# Reshaping a nanobody against a winged helix-turn-helix protein

The starting design was a 113-residue nanobody, modelled against a largely helical patch of a winged helix-turn-helix domain-containing protein from Enterobacteriaceae. Every structure and binding outcome here was computed, and none was measured.

Target sequence: MDKKVILDCEKMTLSCDRESLRISESECNLLIAFHEGLFKKDDLIAWVWGRKGVVVSSASYYKLINQLRGSFEKVGLPPSAVLTRPKVGVMLSVSIES

Starting nanobody: QVQLVESGGGLVQPGRSLRLSCAASGYTVSSYFMAWYRQAPGKQRELVASILKSGLTRYADSVKGRFTISRDNGKNTVYLQMNSLKPEDTAVYYCNVHSPDYWGQGTQVTVSS

Folding the sequences together gives this model.
């Protein structure tokens, strides 16, 4: 693990090396969940969207995962830093520091 | 065998408080993502409050500022302090561990004049 990925939820920024990017509140909460060791879809949905009184669609969930991959690319990380494992969940292949 | 046992429900007047407890056995409450859900008759079960392994918390908008989730690792228990109760808080309240997915039996909270 050669790169340091820094999450600042007060500034809502994601940083790696010299690159820094503002990210959405949902992306920030998703990264907190990964840092806490959550990986199953239902757990990730419960944490990220648990404030809402409606069922979150799979489309919304996968849209957020893809948004995070895009944010990782913008700070110089490959999309493979977000690993989807069918029937298991979603994990990071990089460490997040906050 | 994981068991979750809720207690502390009851009948109270609007504006009063209750403290729910979820006593756990067969696992350590500080090691998991734990939550309180509630279900009113004819309604879907909804997330009320959650607590992460680190102690970070989140709340449903409908209870934010009134309810507090906490845990006591020495007693292996998770709590829900419910202040300023309203009739719309009337429901069966469930304690939950998502991974693995375990539920308690529920405790009834009724808020009525």
């Amino acid at each position: 693990m050669d790169k340091k990925v820094i999450l600042d939820c007060e500034k809502m920024t994601l940083s790696c090396d010299r690159e820094s990017l503002r990210i959405s509140e949902s992306e920030c909460n998703l990264l907190i969940a990964f840092h806490e060791g959550l990986f199953k879809k239902d757990d990730l949905i419960a944490w990220v969207w648990g404030r809402k009184g409606v069922v979150v669609s799979s489309a919304s969930y996968y849209k957020l995962i893809n948004q995070l991959r895009g944010s990782f690319e913008k700070v110089g990380l490959p999309p493979s830093a977000v690993l989807t494992r069918p029937k298991v969940g979603v994990m990071l292949s990089v460490s997040i520091e906050s | 065998q994981v068991q979750l046992v809720e207690s502390g429900g009851g009948l109270v007047q609007p504006g009063r408080s209750l403290r729910l407890s979820c006593a756990a056995s067969g696992y350590t409450v500080s090691s998991y993502f734990m939550a309180w859900y509630r279900q009113a008759p004819g309604k879907q079960r909804e997330l009320v409050a959650s607590i992460l392994k680190s102690g970070l918390t989140r709340y449903a908008d409908s209870v934010k500022g009134r309810f507090t989730i906490s845990r006591d690792n020495g007693k292996n228990t998770v709590y829900l302090q419910m202040n300023s109760l309203k009739p719309e808080d009337t429901a069966v309240y469930y304690c939950n561990v998502h991974s693995p997915d375990y539920w308690g039996q529920g405790t009834q909270v009724t808020v009525s004049s």

Residues are numbered sequentially along each chain, not by an antibody scheme. All three of the nanobody's binding loops, or CDRs, met the target. In CDR1, Phe33 lay against target Leu38, Asp43, Ala46 and Trp47. In CDR2, Leu52 rested on target Glu36 and Trp47, Lys53 and Ser54 hydrogen-bonded to that glutamate, and Arg58 lay along target Trp47 and Arg51. In CDR3, His98 and Ser99 hydrogen-bonded to target Asp43. From the framework, Leu47 touched target Gly50, and Asp61 formed a salt bridge with target Arg51.

A script made each candidate from the best design so far, called the current lead.

## L52G

The first candidate carried L52G, and predicted binding was greatly diminished by it. Binder Leu52 had covered target Trp47 and part of Glu36, whereas the glycine variant could not be placed reliably on the target. Glycine removes the side chain and loosens the backbone, so it probably cost both hydrophobic contact and loop stability. The starting design remained the lead.

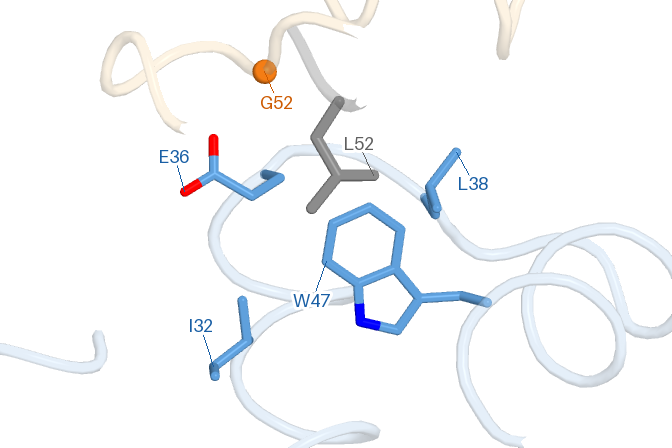
L52G near target Glu36, Leu38 and Trp47, with the old side chain in gray, the new residue in orange and target residues in blue. Only one of the repeated predictions is pictured each time, with dashes for its possible hydrogen bonds; the text follows the consensus of the predictions, so the two can differ.

## V29L + R58Q

Taken as a pair, V29L + R58Q appeared binding-neutral in the prediction. Binder position 29 had no lasting target contact with either side chain. Binder Gln58 kept the arginine's contacts with target Trp47 and Arg51, including the hydrogen bond to the Trp47 backbone, but lost the bond to the backbone of target Val48.

Target Arg51 was also relieved of nearby positive charge from binder Arg58 and Lys64. Less repulsion may have offset the lost bond. Neither substitution was kept from this candidate.

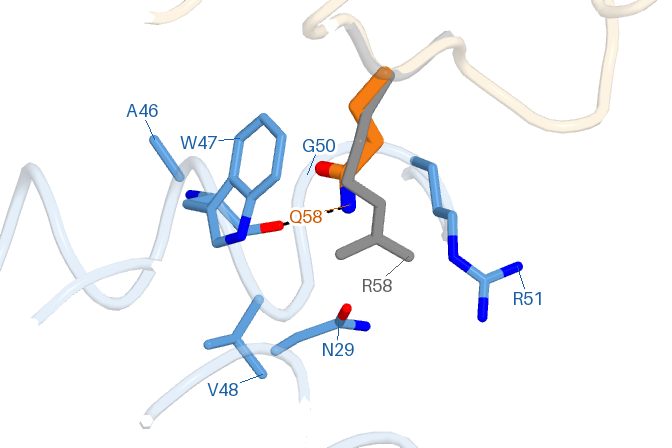
R58Q beside target Trp47, Val48 and Arg51.

## F33Q + S50N + Y59H

With F33Q + S50N + Y59H, the nanobody was predicted to bind far less strongly. Binder Phe33 had covered the patch around target Leu38 and Trp47, while binder Ser50 and Tyr59 had only grazed target Trp47 and Arg51, respectively. No dependable binding arrangement remained. A polar glutamine plausibly suited that greasy patch poorly, though any of the three changes could have contributed, and all were dropped.

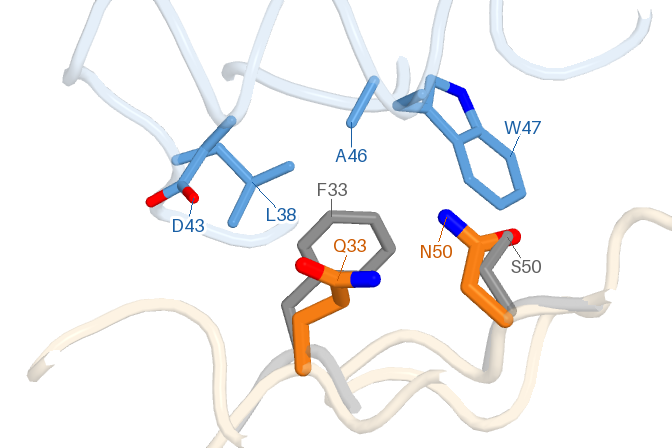
F33Q and S50N laid onto the earlier design's pose, with target Leu38, Asp43, Ala46 and Trp47.

## S31N + R58Q + Y59F

Where S31N + R58Q + Y59F was introduced, predicted affinity climbed. Binder Gln58 again gave up the bond to target Val48 while staying against Trp47 and Arg51, and the crowding of positive charge eased. Binder position 31 still had no steady target contact, and Phe59 brushed target Arg51 just as the tyrosine had.

These were the same contact changes seen with V29L + R58Q, so they do not explain why this combination did better. All three substitutions entered the current lead.

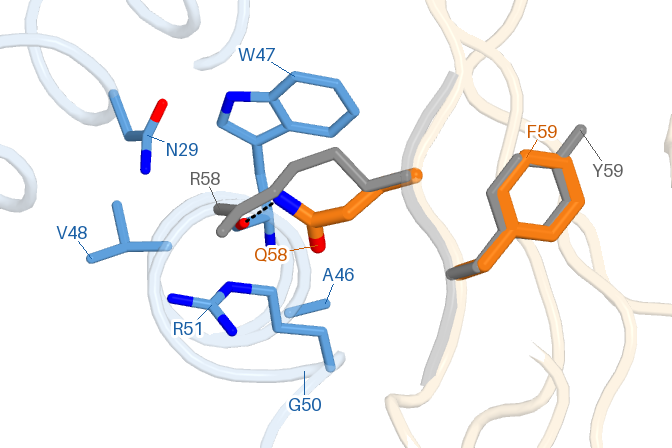
R58Q and Y59F with target Trp47, Val48, Gly50 and Arg51.

## F33L + T57A

F33L + T57A rendered the modelled nanobody a stronger binder than the current lead. Binder Leu33 held on to target Leu38 and Trp47 but lacked the phenylalanine's contacts with Asp43 and Ala46. Binder position 57 skimmed target Trp47 both before and after.

Elsewhere, binder Leu47, Leu52 and Lys53 gained contact with target Arg51, Leu38 and Glu36, respectively, while binder Gln58 lost its hydrogen bond to target Trp47. A smaller hydrophobic residue at position 33 may have let the surfaces settle together, although T57A could share the credit. Both were carried forward.

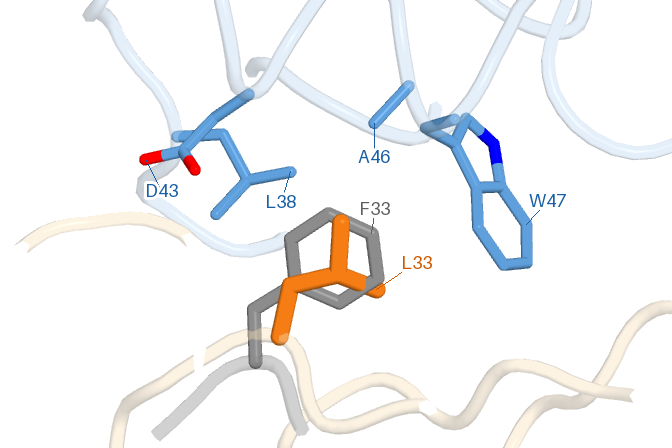
F33L facing target Leu38, Asp43, Ala46 and Trp47.

## S50W + F59Y

Next came S50W + F59Y, which sharply diminished predicted binding. Binder Ser50 and Phe59 had made only glancing contact with target Trp47 and Arg51, respectively, yet the variant had no convincing position on the target. Tyrosine at 59 had been tolerated in the starting design, so the likelier cause was a bulky tryptophan where there was little room. The lead was unchanged.

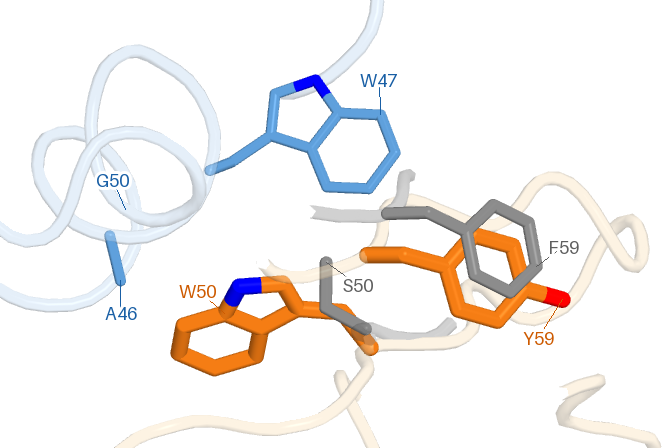
S50W and F59Y with target Ala46, Trp47 and Gly50.

## Y32G + H98A

Taken together, Y32G + H98A appeared to favor binding in the model. Binder Tyr32 had made no steady contact, while Gly32 just reached target Leu38. In the current lead, binder His98 had hydrogen-bonded to the backbone of target Asp42 and leaned on Asp42, Asp43 and Ala46. Alanine kept only the packing against Asp42.

Binder Leu33 gained target Ala46, and binder Gln58 recovered its bond to the target Trp47 backbone. In exchange, binder Lys53 lost its packing against target Glu36, and binder Ser99 lost a hydrogen bond to target Asp43. Shedding bulk may have improved the overall fit. Both substitutions were kept.

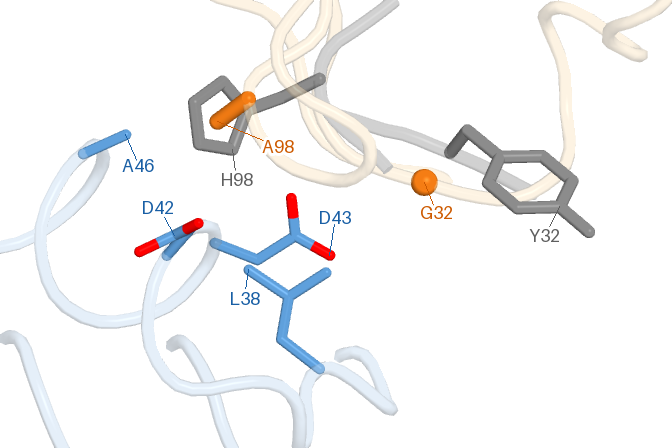
H98A and Y32G near target Leu38, Asp42, Asp43 and Ala46.

## G32K

Given G32K, the nanobody was expected to bind more strongly. The glycine's faint contact with target Leu38 disappeared, and the lysine found no steady partner. Elsewhere, binder Leu33 gained target Asp43, binder Lys53 settled back against target Glu36, and binder Lys64 again approached the like-charged target Arg51.

The benefit was probably indirect, perhaps from a less flexible loop or a longer-range attraction to the site's acidic residues. Lys32 joined the current lead.

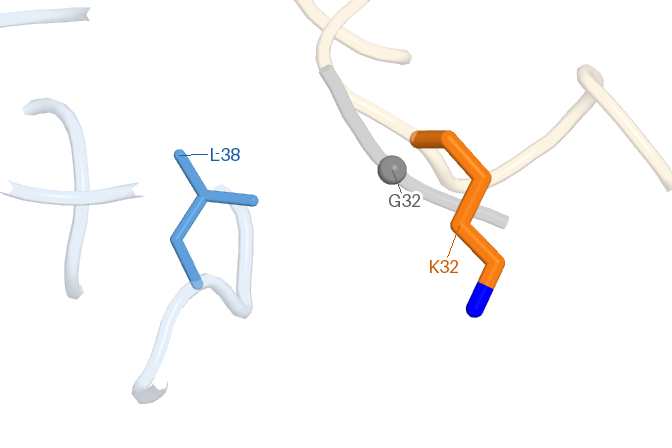
G32K shown with target Leu38.

## L33F + Q58G + A98I

Where L33F + Q58G + A98I was made, computed affinity fell steeply. Binder Leu33 had filled the patch around target Leu38, binder Gln58 had lain along target Trp47 and Arg51, and binder Ala98 had met target Asp42. Afterward, no trustworthy complex emerged. Adding bulk at 33 and 98 while stripping the side chain from 58 could have spoiled the fit in several ways, and the candidate was discarded.

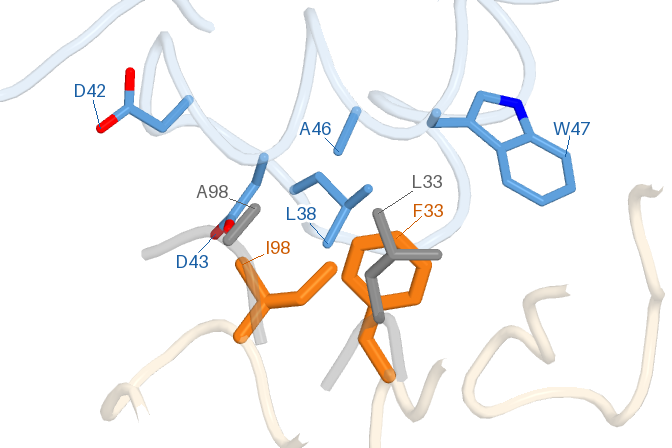
L33F and A98I with target Leu38, Asp42, Asp43, Ala46 and Trp47.

## S50D + S99N

S50D + S99N left the nanobody a far weaker predicted binder than the current lead. Binder Asp50 pressed against target Trp47, which the serine had only brushed. Binder Asn99 stayed against target Lys40 and still hydrogen-bonded to target Asp43, though no longer through its own backbone.

Burying a carboxylate against an aromatic ring strips it of water, which may have outweighed the closer contact. The change at 99 may also have hurt, and neither was kept.

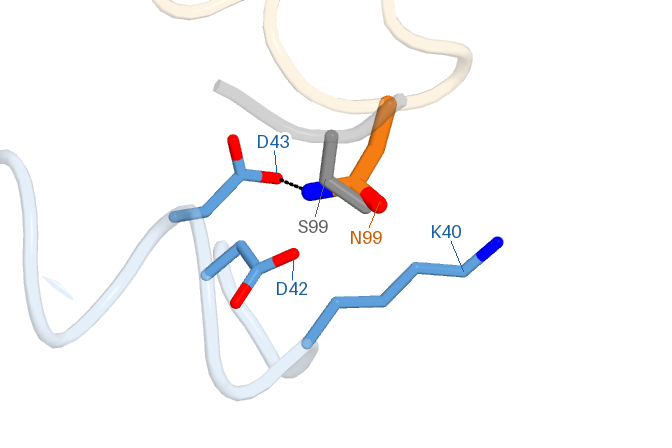
S99N beside target Lys40, Asp42 and Asp43.

## S99A

Here S99A was examined alone, and it greatly diminished modelled binding. Binder Ser99 had rested on target Lys40 and bonded through its backbone to target Asp43. Alanine could in principle make that same bond, yet the variant's placement was uncertain. The serine hydroxyl may have helped shape CDR3 or suited the charged surroundings, but the contacts do not settle this. Serine stayed.

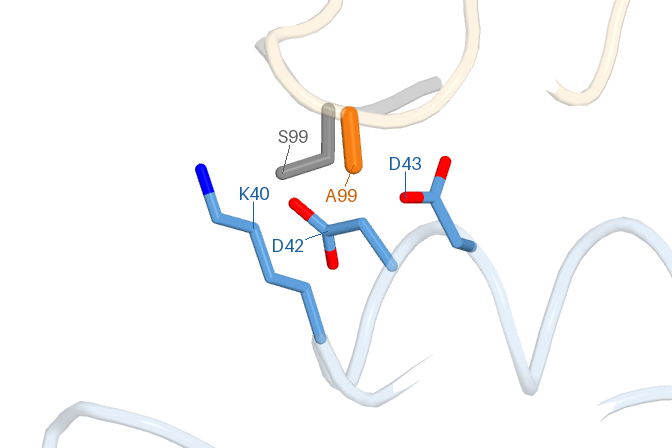
S99A laid onto the earlier design's pose, near target Lys40, Asp42 and Asp43.

## L33I + F59V

As a pair, L33I + F59V appeared to strongly disfavor binding in the prediction. Binder Ile33 kept only target Leu38, losing Asp43, Ala46 and Trp47. The backbone of binder Phe59 had by now been hydrogen-bonding to target Arg51, which the valine merely grazed. Binder Leu52 and Ser99 also drew away from target Leu38 and Lys40, respectively.

Both new side chains branch close to the backbone, which suggests that shape mattered as well as hydrophobicity. The current lead stood.

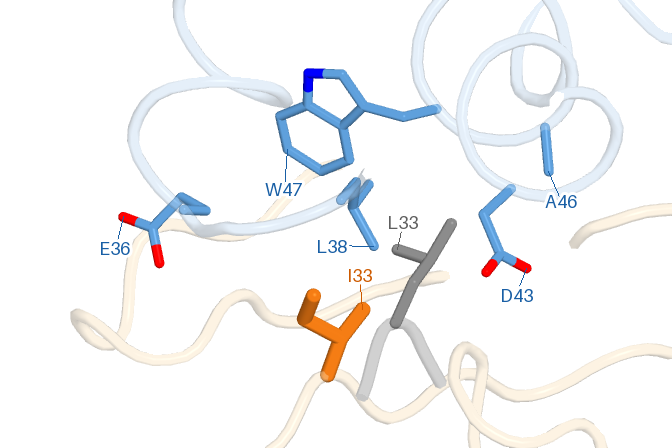
L33I among target Glu36, Leu38, Asp43, Ala46 and Trp47.

## S50H + K53S

Carrying S50H + K53S, the nanobody was predicted to bind much less strongly. Binder Ser50 had sat at the edge of target Trp47, and binder Lys53 had lain against target Glu36 while bonding to it through the backbone. The variant found no reliable seat. Histidine may have crowded the tryptophan, or the acidic Glu36 may have lost a useful positive neighbor. Both substitutions were dropped.

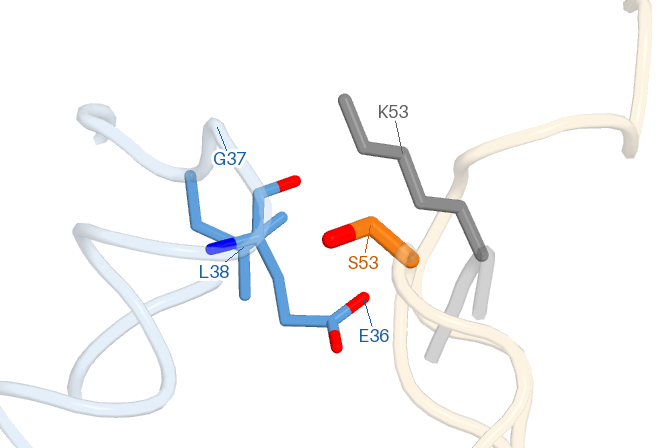
K53S laid onto the earlier design's pose, beside target Glu36, Gly37 and Leu38.

## P100R

Where P100R was made, predicted affinity declined. Neither residue at binder position 100 had a steady target contact, but binder Leu33 lost target Ala46 and binder Ser99 lost target Lys40. Proline restricts the backbone, so it may have been holding CDR3 in a useful shape. It remained in the lead.

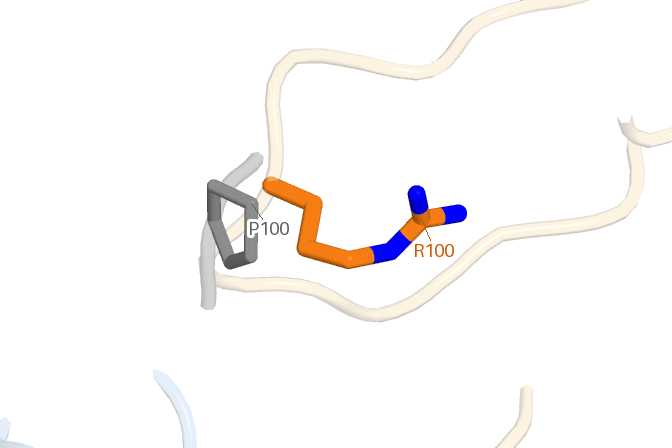
P100R, with no target residue close enough to be drawn.

## L52R + S54Q

L52R + S54Q rendered the nanobody far less potent than the current lead in computed binding. Binder Leu52 had covered target Glu36, Leu38 and Trp47, and binder Ser54 had held that glutamate through both backbone and side chain. No well-defined complex remained. Arginine probably suited the hydrophobic surface poorly, and glutamine may have been too long to reproduce the serine's bonding. The candidate was set aside.

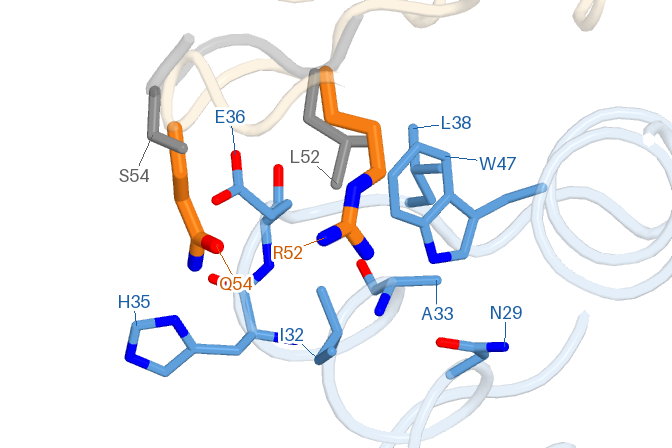
L52R and S54Q laid onto the earlier design's pose, around target Glu36, Leu38 and Trp47.

## L33F + S54T + L56F

This candidate combined L33F + S54T + L56F, and predicted binding was severely diminished. Binder Leu33 and Leu56 had both lain against target Trp47, with binder Ser54 bonded to target Glu36. With all three enlarged, the nanobody could not be positioned with confidence. Crowding is a plausible cause, although the starting design had accommodated Phe33 and no single change can be blamed. None was kept.

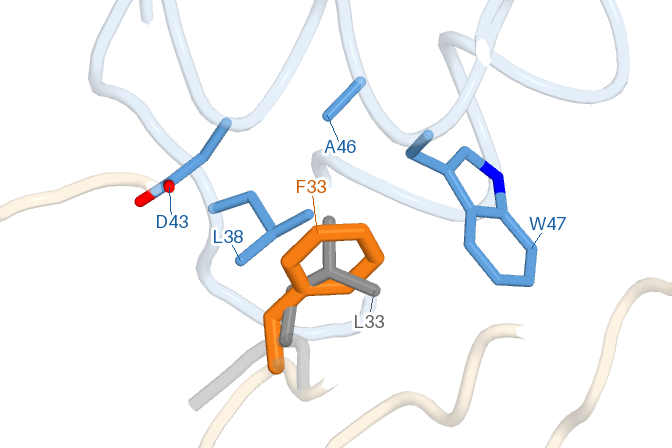
L33F opposite target Leu38, Asp43, Ala46 and Trp47.

## The final design

The best design overall was the lead established by G32K. Relative to the start it carried S31N + Y32K + F33L + T57A + R58Q + Y59F + H98A, and it was predicted to bind far better, with a confidently modelled interface.

Final sequence: QVQLVESGGGLVQPGRSLRLSCAASGYTVSNKLMAWYRQAPGKQRELVASILKSGLAQFADSVKGRFTISRDNGKNTVYLQMNSLKPEDTAVYYCNVASPDYWGQGTQVTVSS

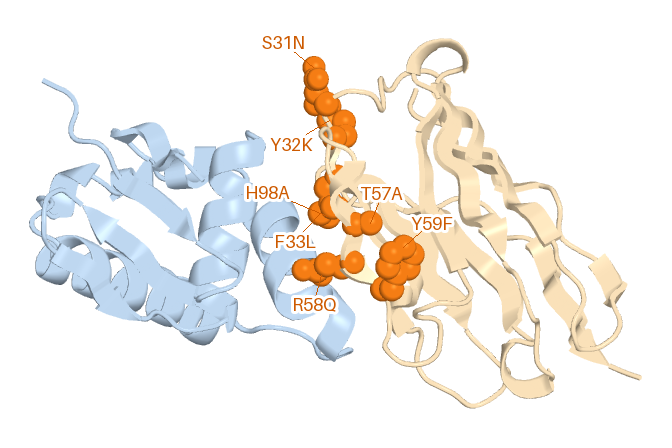
The whole final complex, with the target in pale blue, the binder in pale orange and side chains that differ from the start as orange spheres.

## What this target wants from a binder

The predictions favor moderately sized hydrophobic side chains over target Leu38 and Trp47, supplied by binder Leu33 and Leu52, with Leu56 also against the tryptophan. Polar contacts surround that core. Binder Lys53 and Ser54 hold target Glu36, and binder Ser99 meets target Lys40 and Asp43. Target Arg51 is met by the binder's neutral Gln58, acidic Asp61, hydrophobic Leu47 and Phe59 backbone.

The favored design also has small residues at binder positions 50 and 98, although neither was tested alone. Single substitutions support Lys32 over glycine and Pro100 over arginine, even though neither binder residue steadily touches the target.

The predictions argue most directly against removing the binder's Leu52 side chain or Ser99 hydroxyl. More tentatively, because these changes came in combinations, they disfavor larger or charged replacements for Ser50, a charge at 52, and polar, beta-branched or aromatic alternatives to Leu33.